Client: The target is a plasmid maintenance system antidote protein from Oscillatoriales, or possibly one domain of it: MTQPIVNQHQPNFVSPPGETLLETLQEREILVEELAAKMGISKVAIASLISGNTPITPEISLQLEQFLGIPAHFWKNRERHYREFVARSQSQAIAD

The starting minibinder has 93 residues: PSDKEIDDILYDLPDYLLTRGYNYKRKPPNEEEFEQLVRDFVRQKLKEEGEEEVSEEEVEELLELIKKRAKERRKERRFRLFFLFIPFFLRRR

Predicted starting complex, target first:
Amino acid sequence: MTQPIVNQHQPNFVSPPGETLLETLQEREILVEELAAKMGISKVAIASLISGNTPITPEISLQLEQFLGIPAHFWKNRERHYREFVARSQSQAIAD
Amino acid sequence: PSDKEIDDILYDLPDYLLTRGYNYKRKPPNEEEFEQLVRDFVRQKLKEEGEEEVSEEEVEELLELIKKRAKERRKERRFRLFFLFIPFFLRRR
Repeated sequence: MTQPIVNQHQPNFVSPPGETLLETLQEREILVEELAAKMGISKVAIASLISGNTPITPEISLQLEQFLGIPAHFWKNRERHYREFVARSQSQAIAD
Repeated sequence: PSDKEIDDILYDLPDYLLTRGYNYKRKPPNEEEFEQLVRDFVRQKLKEEGEEEVSEEEVEELLELIKKRAKERRKERRFRLFFLFIPFFLRRR
């Protein structure tokens, strides 16, 4: 039987970087359509970045810096730590 | 250190906090632990700059630069979201 509980001591999980992207768009009153047009990608692609289903690549991080003024390294670091968190959670779930 | 260098350091702090269970958008549950965590972040940044020994004076100097810059950024609506945590570690006068 696998362990039923992931050993995580923090009540707040590592959130996906897309949560911050959504919050930024909301705070600045920028439409998803507007950002998509600037970045040259679809609304669906932006929604996928927001949900965390699509990783923020280095190219995307540079575009986010260009259009939002938020440093690319912020997005890269958030993505890395989110993916490490996901990997740790999956590893713990797989353990017998 | 330049404004850009301070900004680069400052934008690492929200991620540092999140990975340690602190939500930078909410009041921390324990202000003493929060303050210590931010000081540890500053020490880590100074060590990454190649400093083998980090004095508390250096920590206080960089912390003050970060606080000042974060206050400026909070006034700019575009960036305010990232610096909501700053009043919590400044201690009200």

Where do they meet?

Consultant: Mainly on two helical stretches of the target, Glu19 to Arg28 and His73 to His81, and on nearby loops. The binder's first helix lies along the second stretch, while its fourth helix and the preceding loop reach the first. All structures and binding outcomes here come from computation rather than measurement. Each step alters the incumbent, meaning the best binder so far.

Client: In the model, does p.Asp12Glu tighten or loosen the complex?

Consultant: It loosens it, so Asp12 stays. This first-helix residue hydrogen-bonds to the target's His73 and Asn77. Glutamate keeps the charge but is one carbon longer and may overshoot those partners. That is an inference, since the variant cannot be placed reliably on the target.

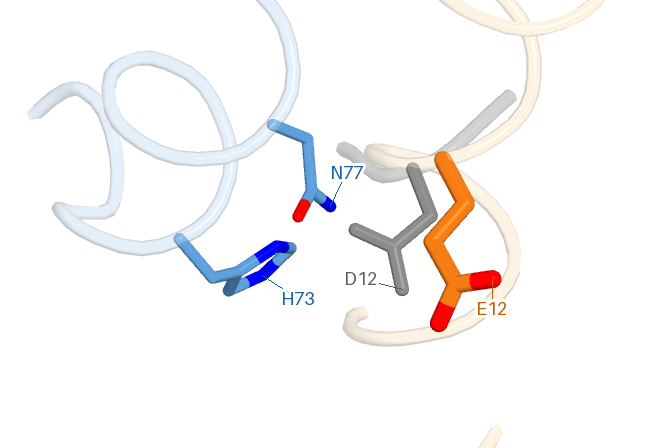
Position 12 in p.Asp12Glu beside the target's His73 and Asn77, with the old side chain gray, the new one orange and target residues blue. Each close-up shows one of several predicted models, with close polar atoms joined by dashes; only those that persist from model to model count as bonds in the text.

Client: Is p.Thr19Ile/p.Arg20Lys bad news for binding?

Consultant: Yes, predicted binding is far worse, and the pair is dropped. In the first helix, Thr19 rests against the target's His81, while Arg20 has no lasting partner. Isoleucine trades a hydroxyl for greasy bulk, which may suit this polar spot poorly. However, the variant has no dependable pose, and the two replacements cannot be judged separately.

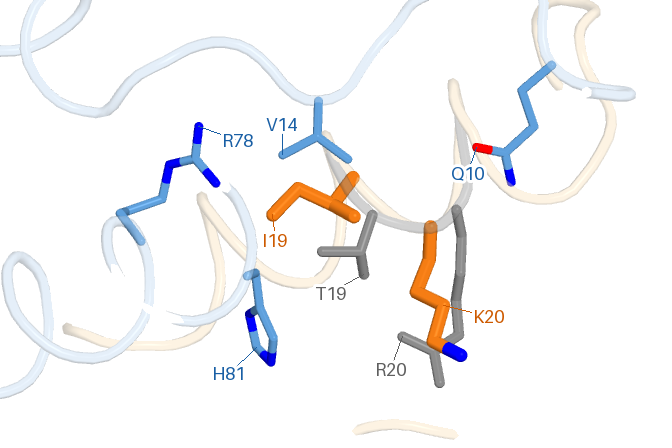
The p.Thr19Ile/p.Arg20Lys variant laid onto the earlier design's pose, with the target's Gln10, Val14, Arg78 and His81.

Client: Is the p.Arg78Lys version a better binder than the incumbent?

Consultant: No, they are predicted to be on par, so the incumbent stands. The binder's Arg78, in a loop, lies against the target's like-charged Arg28 and hydrogen-bonds to the backbone of the target's Leu68. Lysine keeps the packing and a backbone hydrogen bond with Arg28, but loses both the Leu68 bond and the close approach of charges. Those losses may cancel.

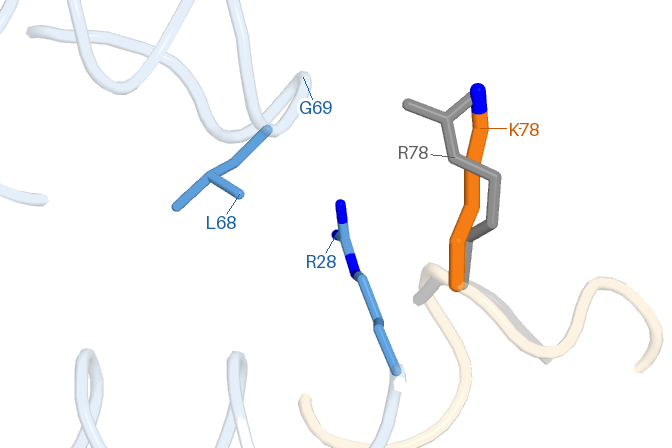
The p.Arg78Lys replacement near the target's Arg28, Leu68 and Gly69.

Client: Does p.Tyr24Ala tighten or loosen the modelled complex?

Consultant: It tightens it, giving a new incumbent. Tyr24, in a loop, only grazes the target's Thr20, and alanine has no stable contact, but the pose shifts. The binder's Asp15 now meets the target's Phe74, and its Thr19 hydrogen-bonds to the target's Arg78 and His81. Meanwhile its Asp12, Lys25 and Arg78 lose polar links to the target's Asn77, Glu23 and Arg28, respectively. Removing the ring perhaps lets the first helix seat better.

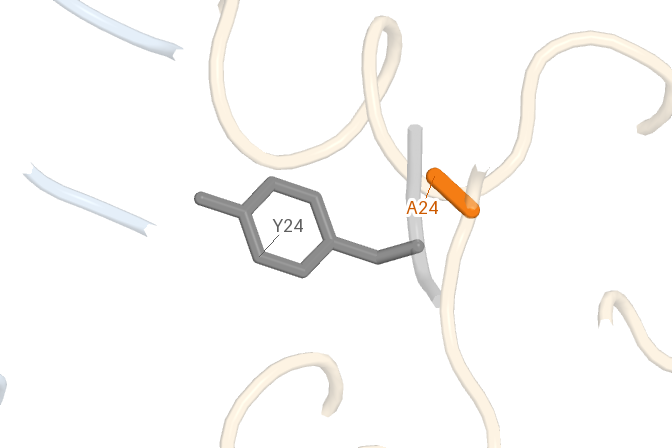
The p.Tyr24Ala replacement with the old binder laid onto the new pose, and no target residue close enough to draw.

Client: Is p.Arg80Gln/p.Leu84Ala bad news?

Consultant: Neither good nor bad in the prediction, and it is not kept. Both fourth-helix residues meet the target's Glu27, Arg80 through a salt bridge and Leu84 through packing. Glutamine retains contact without the charge, while alanine loses touch. Neither the bridge nor the leucine seems essential.

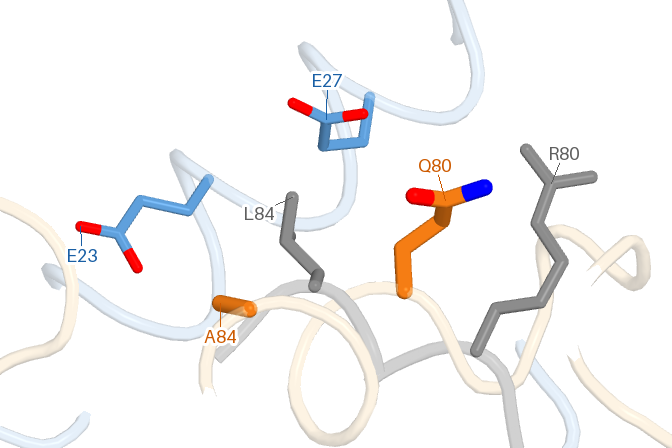
The p.Arg80Gln/p.Leu84Ala replacements by the target's Glu23 and Glu27.

Client: Does p.Tyr11Trp make a better binder than the incumbent?

Consultant: Yes, it is predicted to bind better and is carried forward. Tyr11, in the first helix, sits against the target's Ile70, Pro71 and Phe74, and tryptophan keeps the same partners. Its larger double ring probably covers that hydrophobic patch more fully, shielding more of it from water.

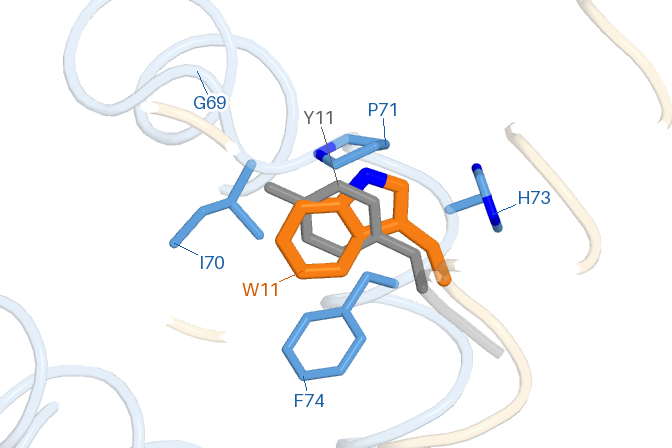
The p.Tyr11Trp replacement with the target's Gly69, Ile70, Pro71, His73 and Phe74.

Client: Does p.Leu81Ile tighten or loosen the complex?

Consultant: Neither; modelled binding is about the same, so Leu81 remains. In the fourth helix, leucine leans on the target's Thr20, whereas isoleucine leans on its Glu23. The two are equal in size but branch differently, and this spot appears to accept either shape.

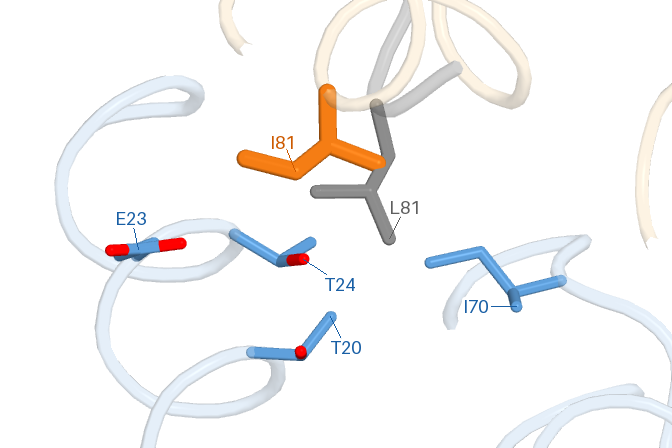
The p.Leu81Ile replacement among the target's Thr20, Glu23, Thr24 and Ile70.

Client: Would p.Tyr22Phe be bad news for binding?

Consultant: No, the prediction hardly moves, and tyrosine stays. Either ring at this loop position merely brushes the target's Ser15. The hydroxyl that distinguishes them seems to add little to the interface.

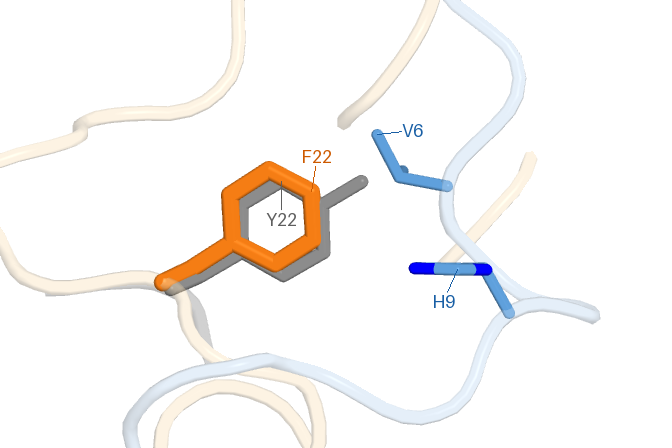
The p.Tyr22Phe replacement with the target's Val6 and His9.

Client: Is the p.Asp8Gln/p.Leu84His version better than the incumbent?

Consultant: No, the model puts them level, and neither replacement is kept. In the first helix, Gln8 settles against the target's His73, which Asp8 only skims. In the fourth, His84 packs against and hydrogen-bonds to the target's Glu27, which Leu84 now scarcely reaches. Added polar contacts can bring little, perhaps because these groups already bond well with water.

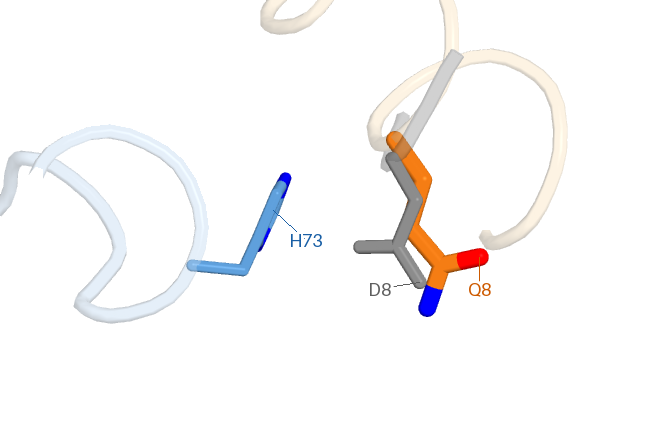
The p.Asp8Gln replacement beside the target's His73.

Client: Does p.Lys25Glu tighten or loosen the modelled complex?

Consultant: It loosens it, so lysine is retained. Lys25, in a loop, lightly touches the target's Glu23 and Gln26, while glutamate finds no lasting partner. The binder's Asn23 also loses its hydrogen bond to the target's Ser15. A likely cause is repulsion, since the new negative charge is near an acidic face bearing the target's Glu19, Glu23 and Glu27.

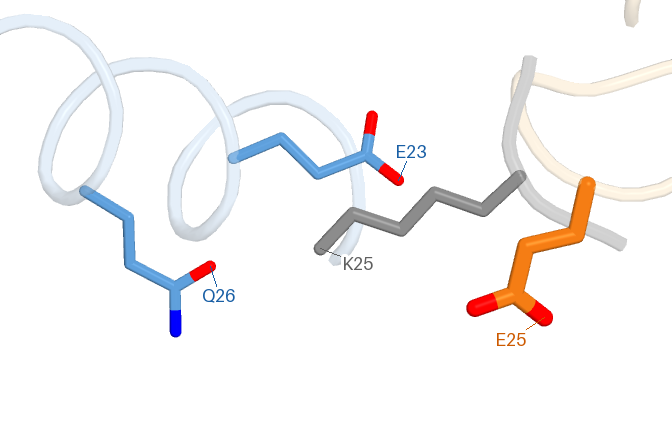
The p.Lys25Glu replacement near the target's Glu23 and Gln26.

Client: Is p.Pro14Met bad news?

Consultant: No, it is good news for predicted binding and joins the incumbent. Both residues contact the target's Phe74 from the first helix. Methionine can mould itself to an aromatic ring and restores the backbone NH that proline lacks, so better packing or a steadier helix could explain the gain. The binder's Asp12 also picks up a hydrogen bond to the target's His73, although its Arg77 loses a backbone bond with the target's Arg28 and its Leu81 leaves the target's Thr20.

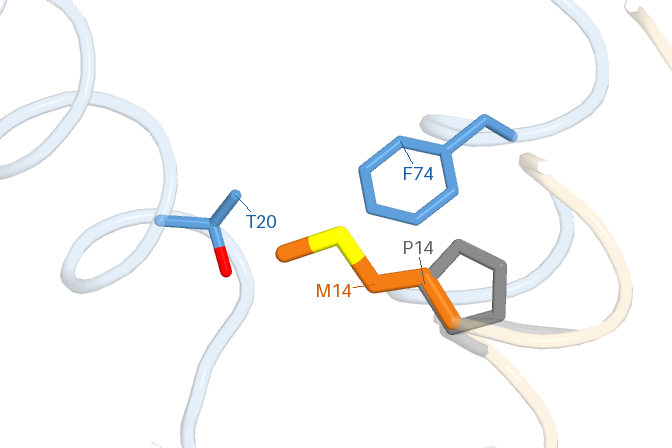
The p.Pro14Met replacement with the target's Thr20 and Phe74.

Client: Does p.Asn23Ser/p.Ala24Tyr give a better binder than the incumbent?

Consultant: Yes, by prediction, and both are adopted. In this loop, Asn23 hydrogen-bonds to the target's Ser15, whereas serine just brushes the target's Glu19. Unlike alanine, the restored Tyr24 lies against the target's Glu23, and the binder's Leu18 gains contact with the target's Phe74. Neither replacement can take the credit alone. Removing this same tyrosine helps in the starting design, so its value probably depends on the pose and its neighbours.

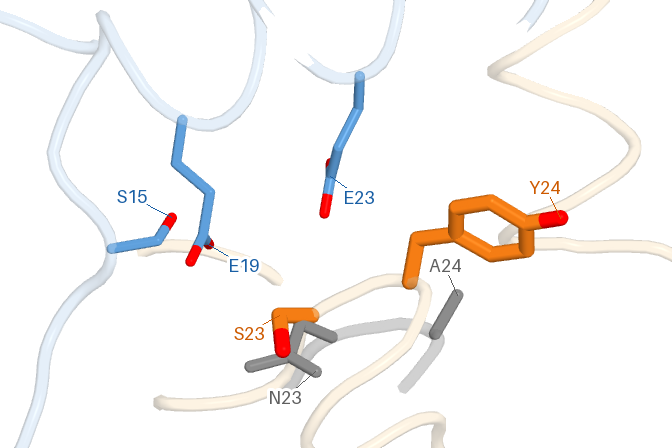
The p.Asn23Ser/p.Ala24Tyr replacements by the target's Ser15, Glu19 and Glu23.

Client: Does p.Tyr24Thr tighten or loosen the complex?

Consultant: Neither, according to the model, so Tyr24 stays. Threonine also rests on the target's Glu23 and adds a hydrogen bond to it, while the binder's Leu18 loses the target's Phe74. These may offset each other, and an aromatic ring seems unnecessary at this loop position.

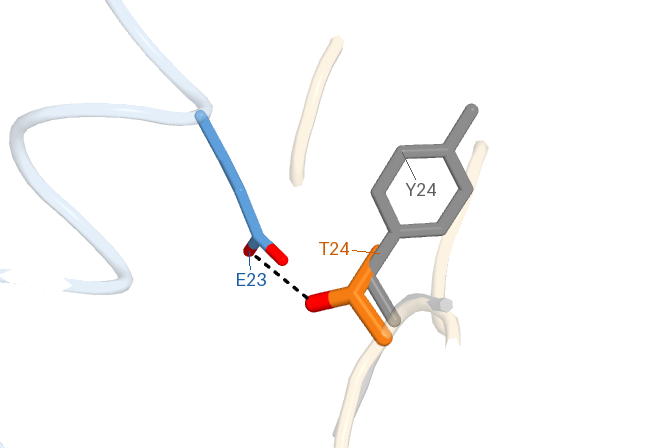
The p.Tyr24Thr replacement beside the target's Glu23.

Client: Is p.Thr19Ser bad news for binding?

Consultant: No, it is predicted to be neutral, and threonine remains. Serine preserves the first helix's hydrogen bonds to the target's Arg78 and His81, along with the packing against His81. That suggests the hydroxyl matters more than the methyl, which fits the poor result of the pair containing Ile19.

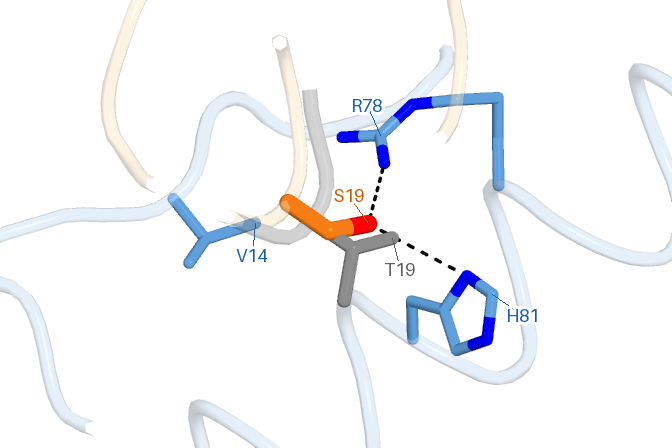
The p.Thr19Ser replacement with the target's Val14, Arg78 and His81.

Client: Is the p.Glu33Val version better than the incumbent?

Consultant: No, it is a poorer binder in the model and is set aside. Neither residue at this second-helix position holds a contact with the target. Elsewhere, the binder's Arg26 loses the target's Phe13, while its Asp15 and Leu18 gain backbone hydrogen bonds with the target's Arg78 and Ser15, respectively. The contacts offer no clear explanation, though valine's weaker liking for helices may unsettle the binder.

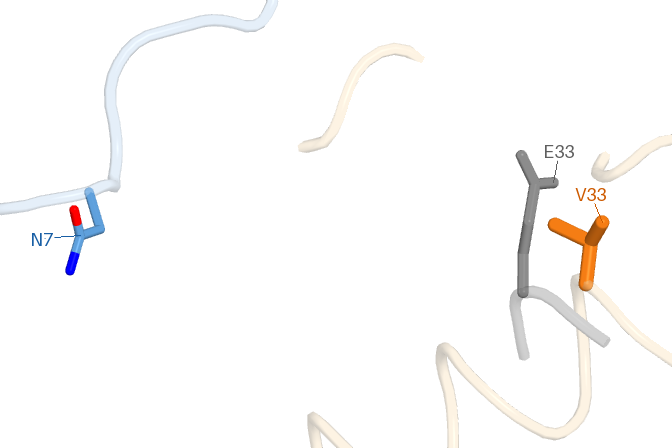
The p.Glu33Val replacement with the target's Asn7.

Client: Does p.Arg20Gln tighten or loosen the modelled complex?

Consultant: Neither, so the incumbent is unchanged. Arg20, in the first helix, just reaches the target's Gln8 and Pro11, while glutamine lies against its His9. The positive charge looks dispensable. That tolerance points toward Ile19 as the trouble in p.Thr19Ile/p.Arg20Lys, although Lys20 is never tried alone.

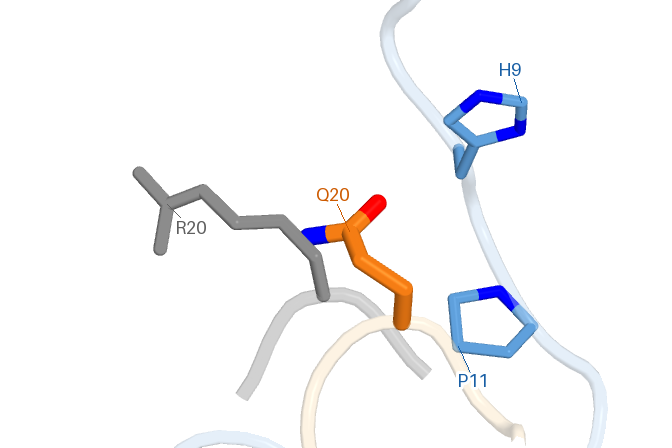
The p.Arg20Gln replacement near the target's His9 and Pro11.

Client: Is p.Asp8Asn bad news?

Consultant: Neither good nor bad for predicted binding, and Asp8 stays. Both side chains rest against the target's His73 from the first helix. They are nearly the same shape, so the contact apparently does not depend on the charge.

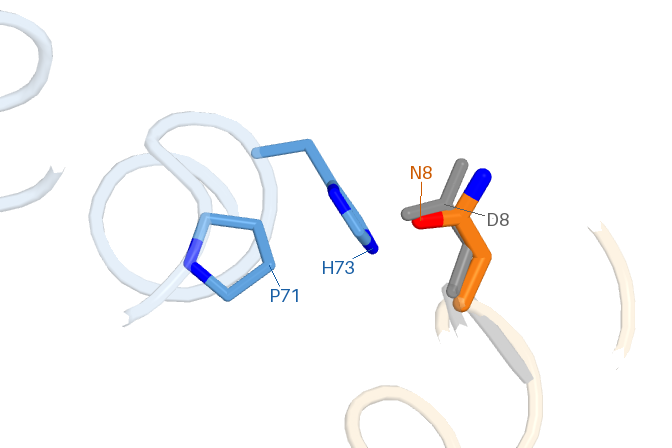
The p.Asp8Asn replacement by the target's Pro71 and His73.

Client: Which design comes out best overall?

Consultant: The one with p.Tyr11Trp/p.Pro14Met/p.Asn23Ser, with position 24 back at tyrosine after its spell as alanine. It is predicted to bind far better than the start, with a confidently modelled interface. Its sequence is: PSDKEIDDILWDLMDYLLTRGYSYKRKPPNEEEFEQLVRDFVRQKLKEEGEEEVSEEEVEELLELIKKRAKERRKERRFRLFFLFIPFFLRRR

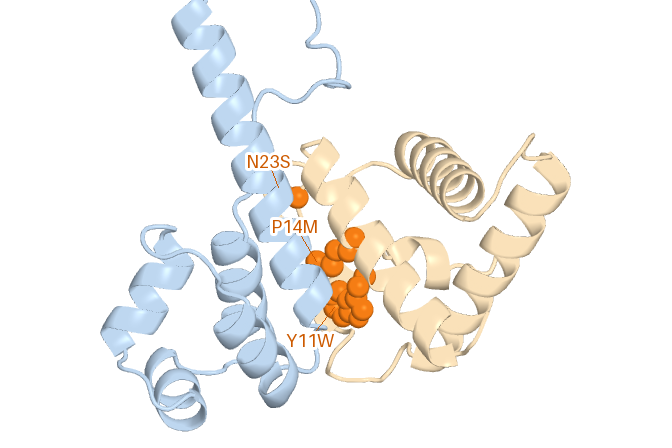
The whole final complex, with the target pale blue, the binder pale orange and side chains that differ from the start as orange spheres.

Client: What does this target want from a binder?

Consultant: The predictions favor a helix with large hydrophobic side chains over the target's Ile70, Pro71 and Phe74. The binder's Trp11 covers all three, with Met14 and Leu18 joining it on Phe74.

Alongside, they favor short polar side chains. The binder's Asp12 bonds to the target's His73, and a hydroxyl at position 19, from threonine or serine, serves the target's Arg78 and His81. The binder's Asp15, never varied, forms a salt bridge and a hydrogen bond with those same two residues.

On the target's acidic face, the binder's Arg26 and Arg80 pair with Glu19 and Glu27, though the latter bridge seems optional. Binder positions 8, 20, 22, 78, 80, 81 and 84 tolerate at least some change, and the best choice at 24 depends on context.

The predictions argue against lengthening Asp12, an acid at 25, valine at 33 and, less certainly, a bulky hydrophobic residue at 19.